# A nanobody against staphylococcal VraC, one side chain at a time

The target was Protein VraC from Staphylococcus: MERYLKDGHEVREVIFNDKEVDIYNQLFGDELTNTVPPLMCAKLWPEFTLFQEFTENEILLKETEVTQIQPLSVNEYYLAHMYIVGCKKVRQYMKYIVKLEINKNKYKCISITQTFLECI

The starting design was this nanobody (VHH): EVQLVESGGGLVQAGGSLRLSCAASGFSVSPWRMDWYRQAPGKQRVVVASIFRDGITNYSNSVKGRFTISRDNAKNTVYLQMNSLKPEDTAVYYCAAIPFINDYGKKSYWGQGTQVTVSS

Predicted complex (target, then binder):
């Protein structure tokens, strides 16, 4: 945990294929499109080493904020950046703000910010 | 058979330079994400440089400005140019090919490593 909080940044490569997106849209009753539903990006969090080490202790998800700047296209290549935005002690908790940004080249497409509480 | 073979390691004085090579067989290094990792004695293996599928590069803070990752598609080889070497750069250096984060069932491929020793 502390080692990754010091560096606080992990970059992974991602592609959402059309079959994955079609299955997701069918499960949730959405129209079939060539774009990736922003909430599908939530499936990526457990795959980041930074997040896995972060969750070795018990944490509670307090809040999620999703911002879509540009849509993600199916079968397109993106870079996913995960980083710790902030870490602050609040009474008996450590409050963490963790961000996942999905980018095409240098352009930000989707930003997901999650606030976690860890009892200390 | 997929193989990654590192070479170019050795003993060098502080302030010196080395160029590591990673020759790939059984697959093409382009368009794969290729990383260089290092592991110092008694430490965990950490990434120092990455070249992503789109050609974007990323470096750890400890090597930024001193190390350069590149690839030569014609030779199917990835390089790490290491300049201004410090004793703390002493480690076994590994080349790795990294799959997409959401490519379930695919694993990273790793070389056997090459020793770099920087004397004071």
């Amino acid at each position: 945990m502390e080692r990754y909080l010091k560096d606080g940044h992990e970059v992974r490569e991602v592609i959402f294929n059309d079959k994955e997106v079609d299955i997701y849209n069918q499960l949730f009753g959405d129209e079939l499109t060539n774009t990736v539903p922003p909430l599908m990006c939530a499936k990526l969090w457990p795959e980041f080493t930074l997040f896995q080490e972060f969750t070795e202790n018990e944490i509670l998800l307090k809040e999620t904020e999703v911002t879509q700047i540009q849509p993600l296209s199916v079968n397109e290549y993106y870079l996913a950046h995960m980083y710790i935005v902030g870490c602050k002690k609040v009474r008996q908790y450590m409050k963490y703000i963790v961000k996942l940004e999905i980018n095409k080249n240098k352009y930000k497409c989707i930003s997901i910010t999650q606030t976690f509480l860890e009892c200390i | 058979e997929v193989q990654l073979v590192e070479s170019g390691g050795g003993l060098v004085q502080a302030g010196g330079s080395l160029r590591l090579s990673c020759a790939a067989s059984g697959f093409s290094v382009s368009p794969w994400r290729m990383d260089w990792y290092r592991q110092a004695p008694g430490k965990q293996r950490v990434v120092v440089a990455s070249i992503f599928r789109d050609g974007i590069t990323n470096y750890s803070n400890s090597v930024k400005g001193r190390f350069t990752i590149s690839r030569d598609n014609a030779k199917n080889t990835v390089y790490l140019q290491m300049n201004s070497l410090k004793p703390e750069d002493t480690a076994v250096y590994y080349c790795a090919a990294i799959p997409f984060i959401n490519d379930y069932g695919k694993k990273s491929y790793w070389g056997q490593g090459t020793q770099v020793t920087v004397s004071s």

The site centred on a VraC strand running from Val11 to Val14 and on the loop residue that follows it, Ile15. The target's Tyr77 and Leu79 lay nearby, as did Leu44, Glu47 and Phe48. The nanobody met this surface with Arg33 from CDR1, Phe52, Arg53 and Asp54 from CDR2, and Phe100, Ile101 and Asn102 from CDR3. Residues are numbered sequentially along each chain, without an antibody numbering scheme.

All structures and binding outcomes here came from a structure prediction model, and none was measured.

## CDR3 along the strand, CDR2 beside VraC's Tyr77

The first trial, Ile101→Leu, made predicted binding far weaker. Ile101 had rested against the target's Arg12, Val14, Glu47 and Phe48 while its backbone hydrogen-bonded to that of Glu13. Leucine is equally large but branches farther from the backbone, so shape probably mattered here. The variant could not be placed reliably, and the start remained the best design so far.

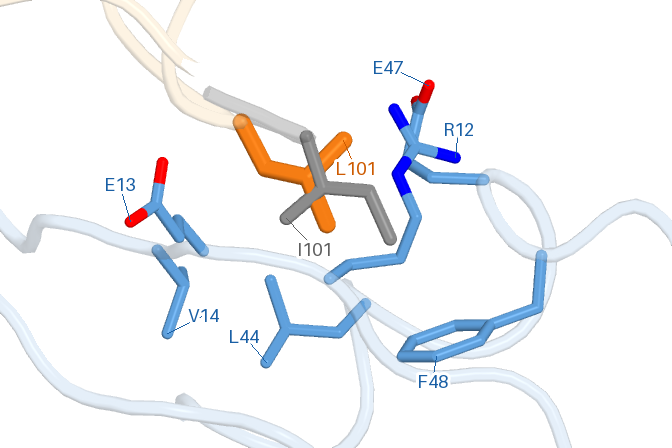
Ile101→Leu, with the old side chain in gray, the new one in orange and target residues, including Arg12, Val14 and Phe48, in blue. Only one of the repeated predictions is pictured each time, with dashes for its possible hydrogen bonds; the description keeps to bonds found in a majority of the models.

With Asn102→Leu, predicted binding was also much weaker. Asn102 had touched the target's Val14 and hydrogen-bonded to the backbone of Ile15. Leucine has a similar outline but no amide to make such a bond, which may explain why no convincing complex emerged.

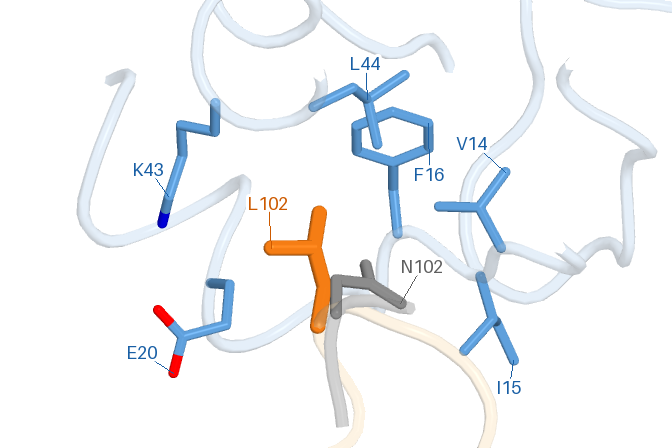
Asn102→Leu near the target's Val14, Ile15 and Phe16.

In CDR2, Asp54→Gly weakened predicted binding. The aspartate had leaned on the target's Tyr77, while the variant's placement was uncertain. Glycine removes the side chain and frees the backbone, so it may have loosened the loop.

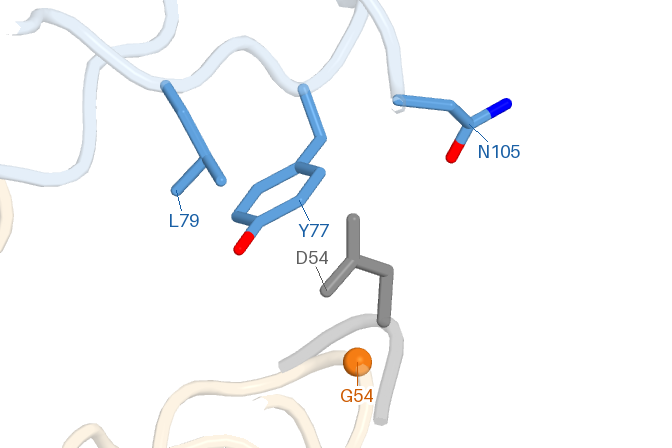
Asp54→Gly beside the target's Tyr77, Leu79 and Asn105.

Asn102→Ser gave far weaker predicted binding, with no dependable structure to inspect. Serine can form hydrogen bonds, but it is shorter than asparagine and perhaps could not reach the backbone of the target's Ile15.

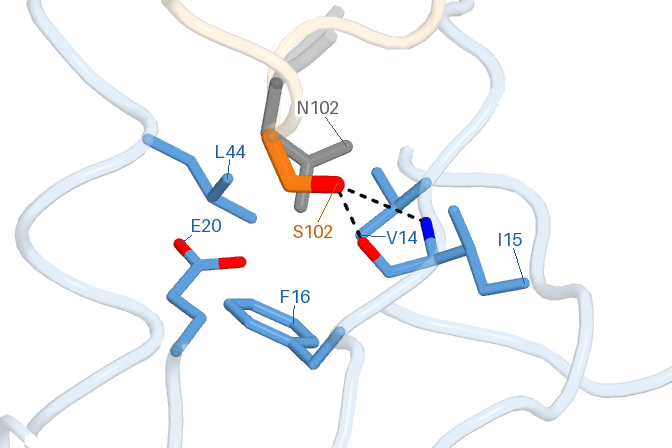
Asn102→Ser with the target's Val14, Ile15 and Glu20.

Predicted binding weakened sharply with Phe100→Arg. The ring had lain against the target's Glu13, Val14, Ile15 and Tyr77. Arginine might seem a natural partner for Glu13, yet no clear binding mode appeared. A long, charged side chain probably suited this partly nonpolar patch poorly.

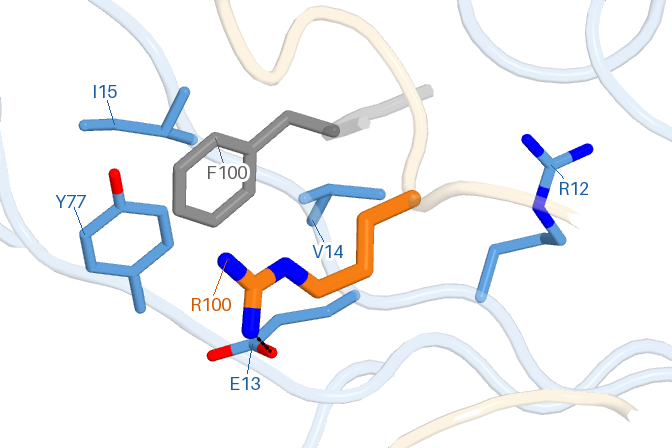
Phe100→Arg among the target's Glu13, Val14, Ile15 and Tyr77.

Ile101→Glu left predicted binding much weaker and the docking unresolved. Where isoleucine had been, a carboxylate would face the target's nonpolar Val14 and Phe48 and the like charge of Glu47, plausibly at a cost that Arg12 could not offset.

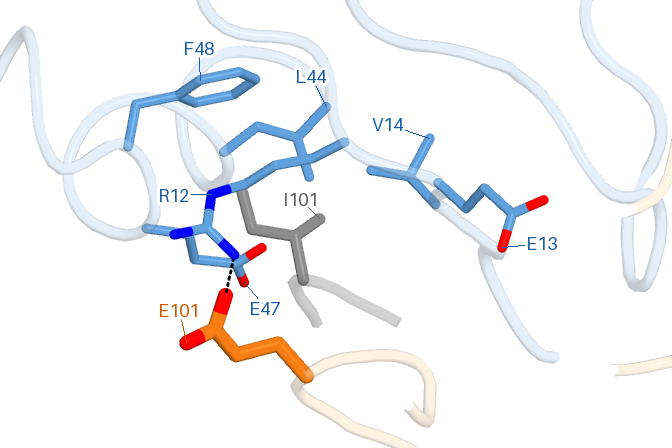
Ile101→Glu near the target's Arg12, Glu47 and Phe48.

After Asp54→Ser, predicted binding was essentially unchanged. Serine kept the contact with the target's Tyr77, although the binder's neighbouring Arg53 lost its own contact with that ring. The negative charge at position 54 therefore looked dispensable. The change was not kept.

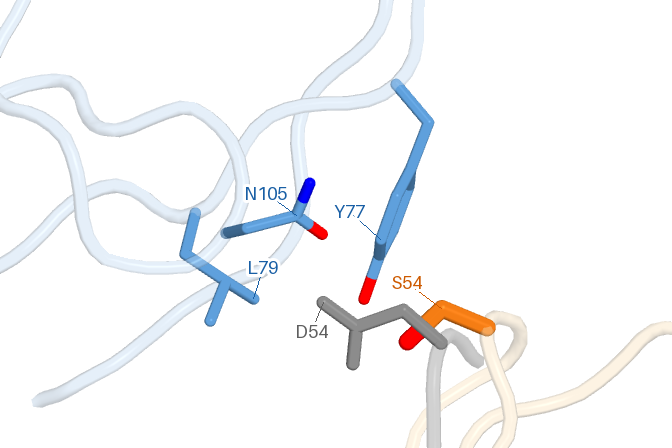
Asp54→Ser beside the target's Tyr77, Leu79 and Asn105.

## From the rim of the site to the strand

Tyr104→Leu, again made on the starting design, weakened predicted binding. This CDR3 tyrosine had only grazed the target's Glu20, Lys43 and Glu47, and the variant had no trustworthy placement. Such light contacts do not explain the loss.

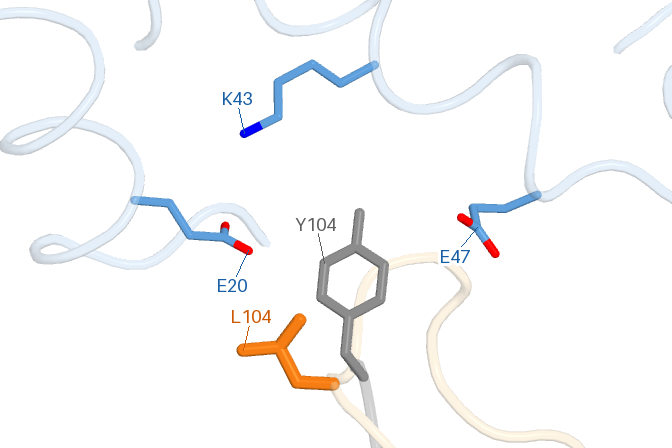
Tyr104→Leu facing the target's Glu20, Lys43 and Glu47.

Asn102→Met produced weaker predicted binding, though the drop was smaller than with leucine or serine. Its contacts could not be established. Flexible methionine may be easier to accommodate, but it cannot reproduce the amide's hydrogen bond to the target's Ile15.

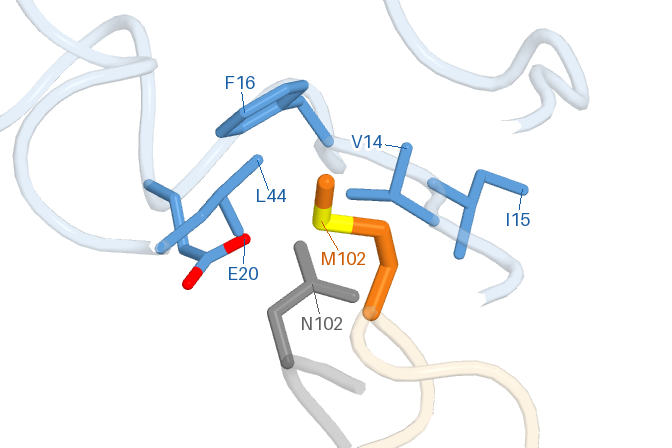
Asn102→Met, laid onto the earlier design's pose, near the target's Val14 and Ile15.

Arg53→Lys made predicted binding far weaker. Arg53 had contacted the target's Tyr77 and engaged Glu13 through packing, a salt bridge and a backbone hydrogen bond. Lysine preserved the charge but yielded no reliable complex, suggesting that arginine's reach or its flat guanidinium group mattered.

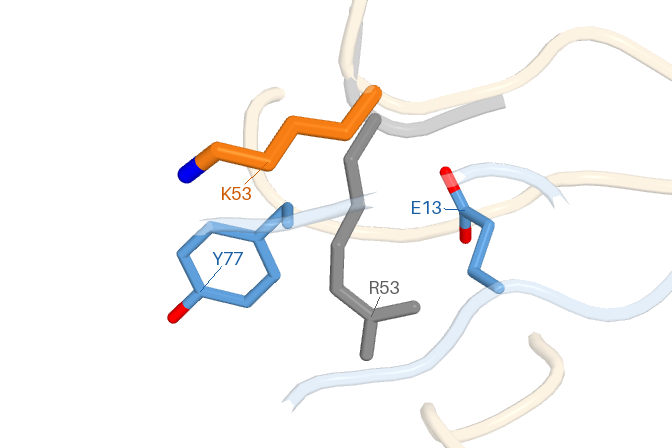
Arg53→Lys with the target's Glu13 and Tyr77.

Much weaker predicted binding followed Asn102→Ile, and the nanobody's position became uncertain. Isoleucine puts a nonpolar branch next to the backbone and offers no polar group to the target's Ile15. Either could have contributed.

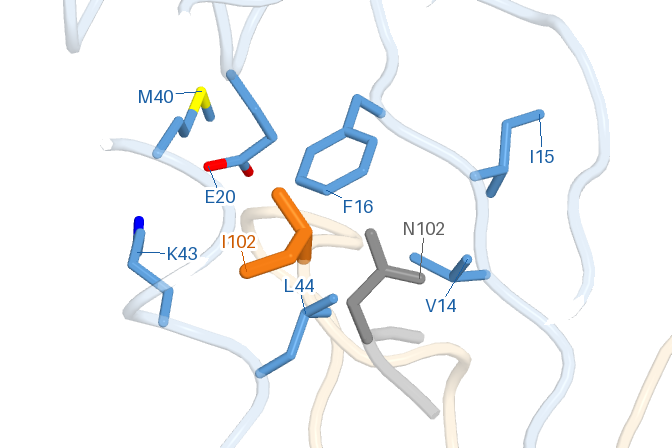
Asn102→Ile near the target's Val14, Ile15 and Leu44.

Asn102→Val likewise weakened predicted binding greatly, without a settled pose. Being smaller than isoleucine did not help. Taken together, the replacements pointed to a need for asparagine's particular combination of length and hydrogen bonding.

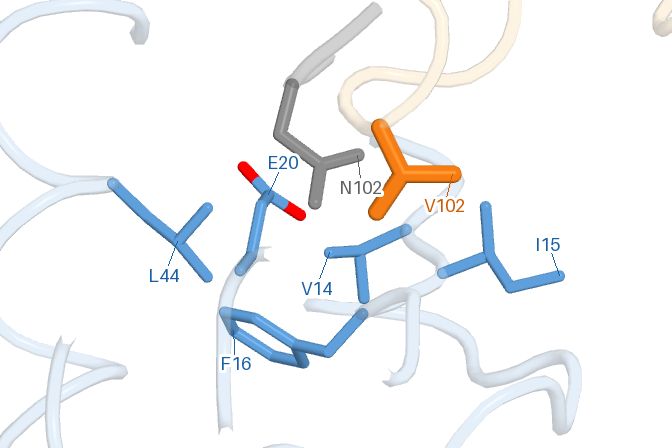
Asn102→Val, superimposed on the earlier design's pose, beside the target's Val14, Ile15 and Phe16.

With Ile101→Arg, predicted binding was far weaker. Arginine could in principle pair with the target's Glu47, but it would also approach Arg12 and bring charge to the spot where isoleucine had covered Val14 and Phe48. No credible arrangement was found, and the start was still the best design so far.

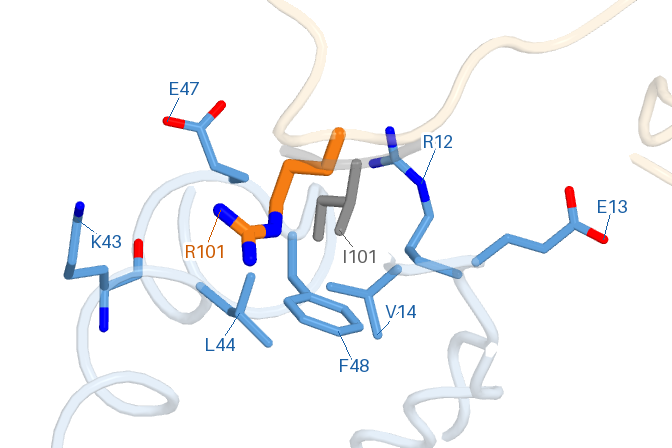
Ile101→Arg, laid onto the earlier design's pose, among the target's Arg12, Val14, Glu47 and Phe48.

## Positions 100 and 101 around VraC's Val14

Phe100→Leu strengthened predicted binding. Leucine kept the contacts with the target's Glu13, Val14 and Ile15 and gave up Tyr77. Elsewhere, the binder's Ile101 reached the target's Leu44, while Arg53 lost its salt bridge to Glu13. A smaller side chain may have let CDR3 settle more closely. This became the best design so far.

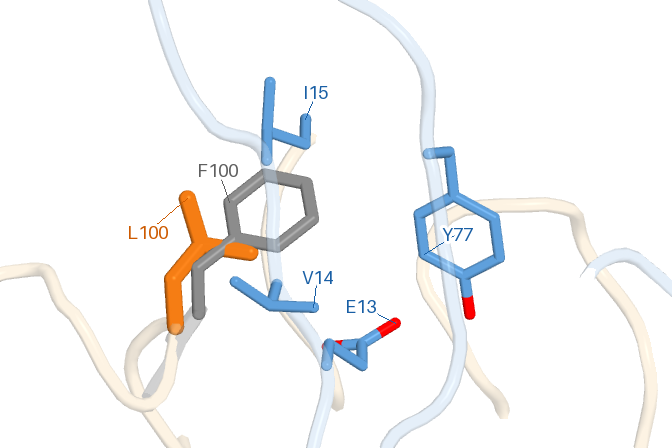
Phe100→Leu against the target's Glu13, Val14, Ile15 and Tyr77.

Ile101→Leu, now alongside Leu100, again gave far weaker predicted binding. Isoleucine had been touching the target's Leu44 as well as its earlier partners, whereas the variant could not be docked with confidence. The same result in two backgrounds supported a preference for isoleucine's shape, and Ile101 stayed.

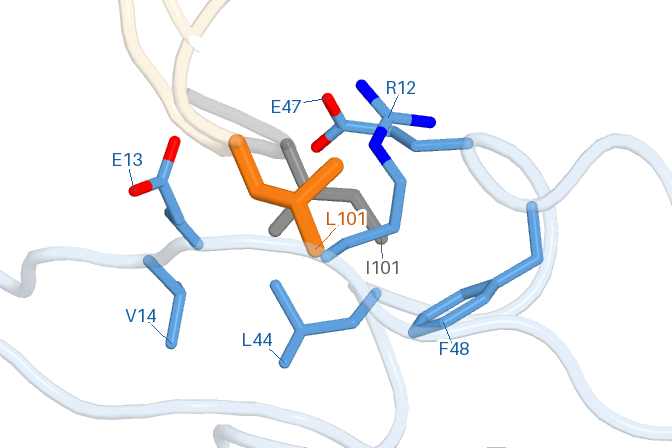
Ile101→Leu near the target's Val14, Leu44, Glu47 and Phe48.

Predicted binding grew stronger with Leu100→Ala. Alanine still touched the target's Glu13 and Val14, and exchanged Ile15 for Tyr77. The binder's Ile101 gained a backbone-to-backbone hydrogen bond with Ile15, Asn102 shifted its packing from Val14 to Ile15, and Ile56 met the target's Leu79. In return, Asp54 lost contact with the target's Tyr77, and Ile101 with Phe48. Removing bulk plausibly let the CDR3 backbone pair more fully with VraC's. Ala100 was carried forward.

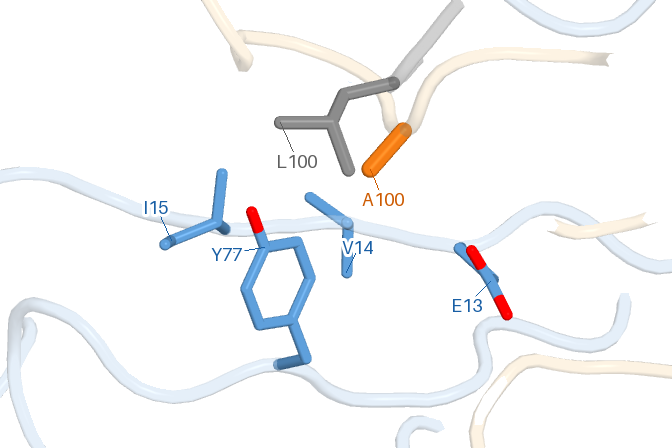
Leu100→Ala with the target's Glu13, Val14, Ile15 and Tyr77.

## The CDR2 and CDR1 side of the interface

Arg53→Met made predicted binding much weaker than in the Ala100 design. Methionine retained arginine's backbone hydrogen bond to the target's Glu13 and its contact with Tyr77, and also lay against Glu13 and Tyr78. However, the nanobody shifted. Its Ser50 hydrogen-bonded to the target's Tyr4 and its Arg33 made a backbone hydrogen bond to Glu13, while Ile101 lost its backbone bond to Ile15 and Asp103 came away from Tyr77. The new contacts apparently did not make up for disturbing CDR3, and Arg53 was retained.

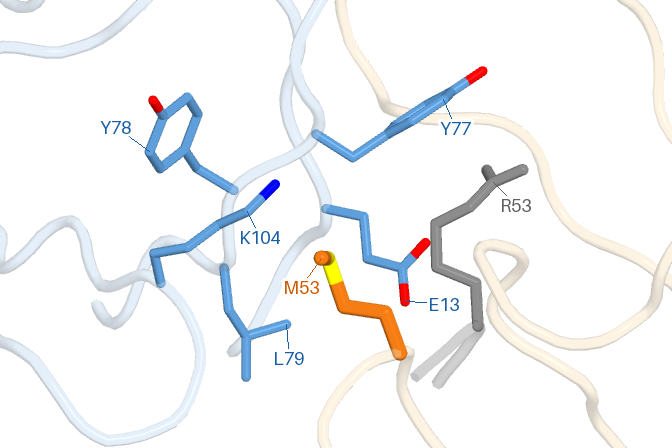
Arg53→Met beside the target's Glu13, Tyr77 and Tyr78.

Asp54→Pro weakened predicted binding and was set aside. By now the aspartate only brushed the target's Leu79 and Asn105, and proline brushed Asn105 alone. The binder's Arg53 even regained its salt bridge to Glu13, so the contacts do not account for the result. Since serine was tolerated and glycine was not, backbone geometry is a possible explanation.

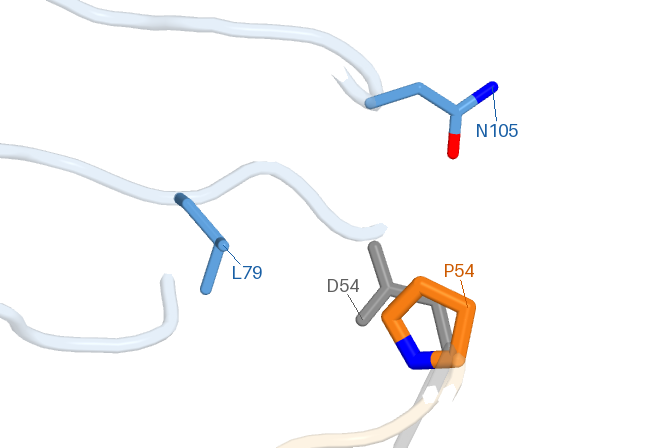
Asp54→Pro near the target's Leu79 and Asn105.

Arg33→Ala gave stronger predicted binding and was kept. Arg33 had hydrogen-bonded to the backbone of the target's Val11, but it also sat close to the positively charged Arg12. Alanine simply rested on Glu13. The binder's Arg53 recovered its salt bridge to Glu13, Asn58 touched the target's Val11, and Ile101 regained Phe48. Relief from charge repulsion or crowding probably outweighed the lost hydrogen bond.

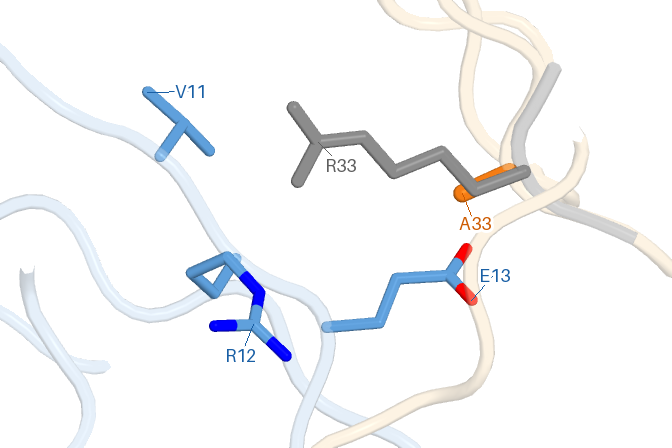
Arg33→Ala beside the target's Val11, Arg12 and Glu13.

## The interface as a whole

The best design overall carried Arg33→Ala + Phe100→Ala, and its predicted binding was far stronger than that of the start, with a confidently modelled interface.

Its sequence was: EVQLVESGGGLVQAGGSLRLSCAASGFSVSPWAMDWYRQAPGKQRVVVASIFRDGITNYSNSVKGRFTISRDNAKNTVYLQMNSLKPEDTAVYYCAAIPAINDYGKKSYWGQGTQVTVSS

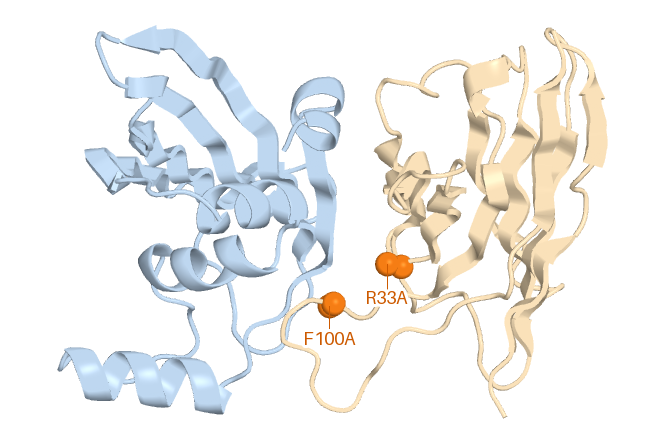
The final complex, with VraC in pale blue, the nanobody in pale orange and the side chains from Arg33→Ala + Phe100→Ala as orange spheres.

The predictions favored a binder whose CDR3 backbone pairs with VraC at Glu13 and Ile15. Binder position 101 needed isoleucine, seated against the target's Arg12, Val14, Leu44, Glu47 and Phe48. Position 102 needed asparagine, which hydrogen-bonded to the Ile15 backbone, and position 53 needed arginine, set against Glu13 and Tyr77. Even conservative replacements at these positions weakened predicted binding greatly.

Around that core, the predictions favored small, neutral alanine at binder positions 33 and 100, aspartate or serine at 54, and tyrosine over leucine at 104. The binder's Phe52, Ile56, Asn58, Ser60, Asn61 and Asp103 also touched VraC, but no trial tested them. On this computed evidence, the things to avoid were bulk at 100, charge at 101, glycine or proline at 54, and a positive side chain next to the target's Arg12.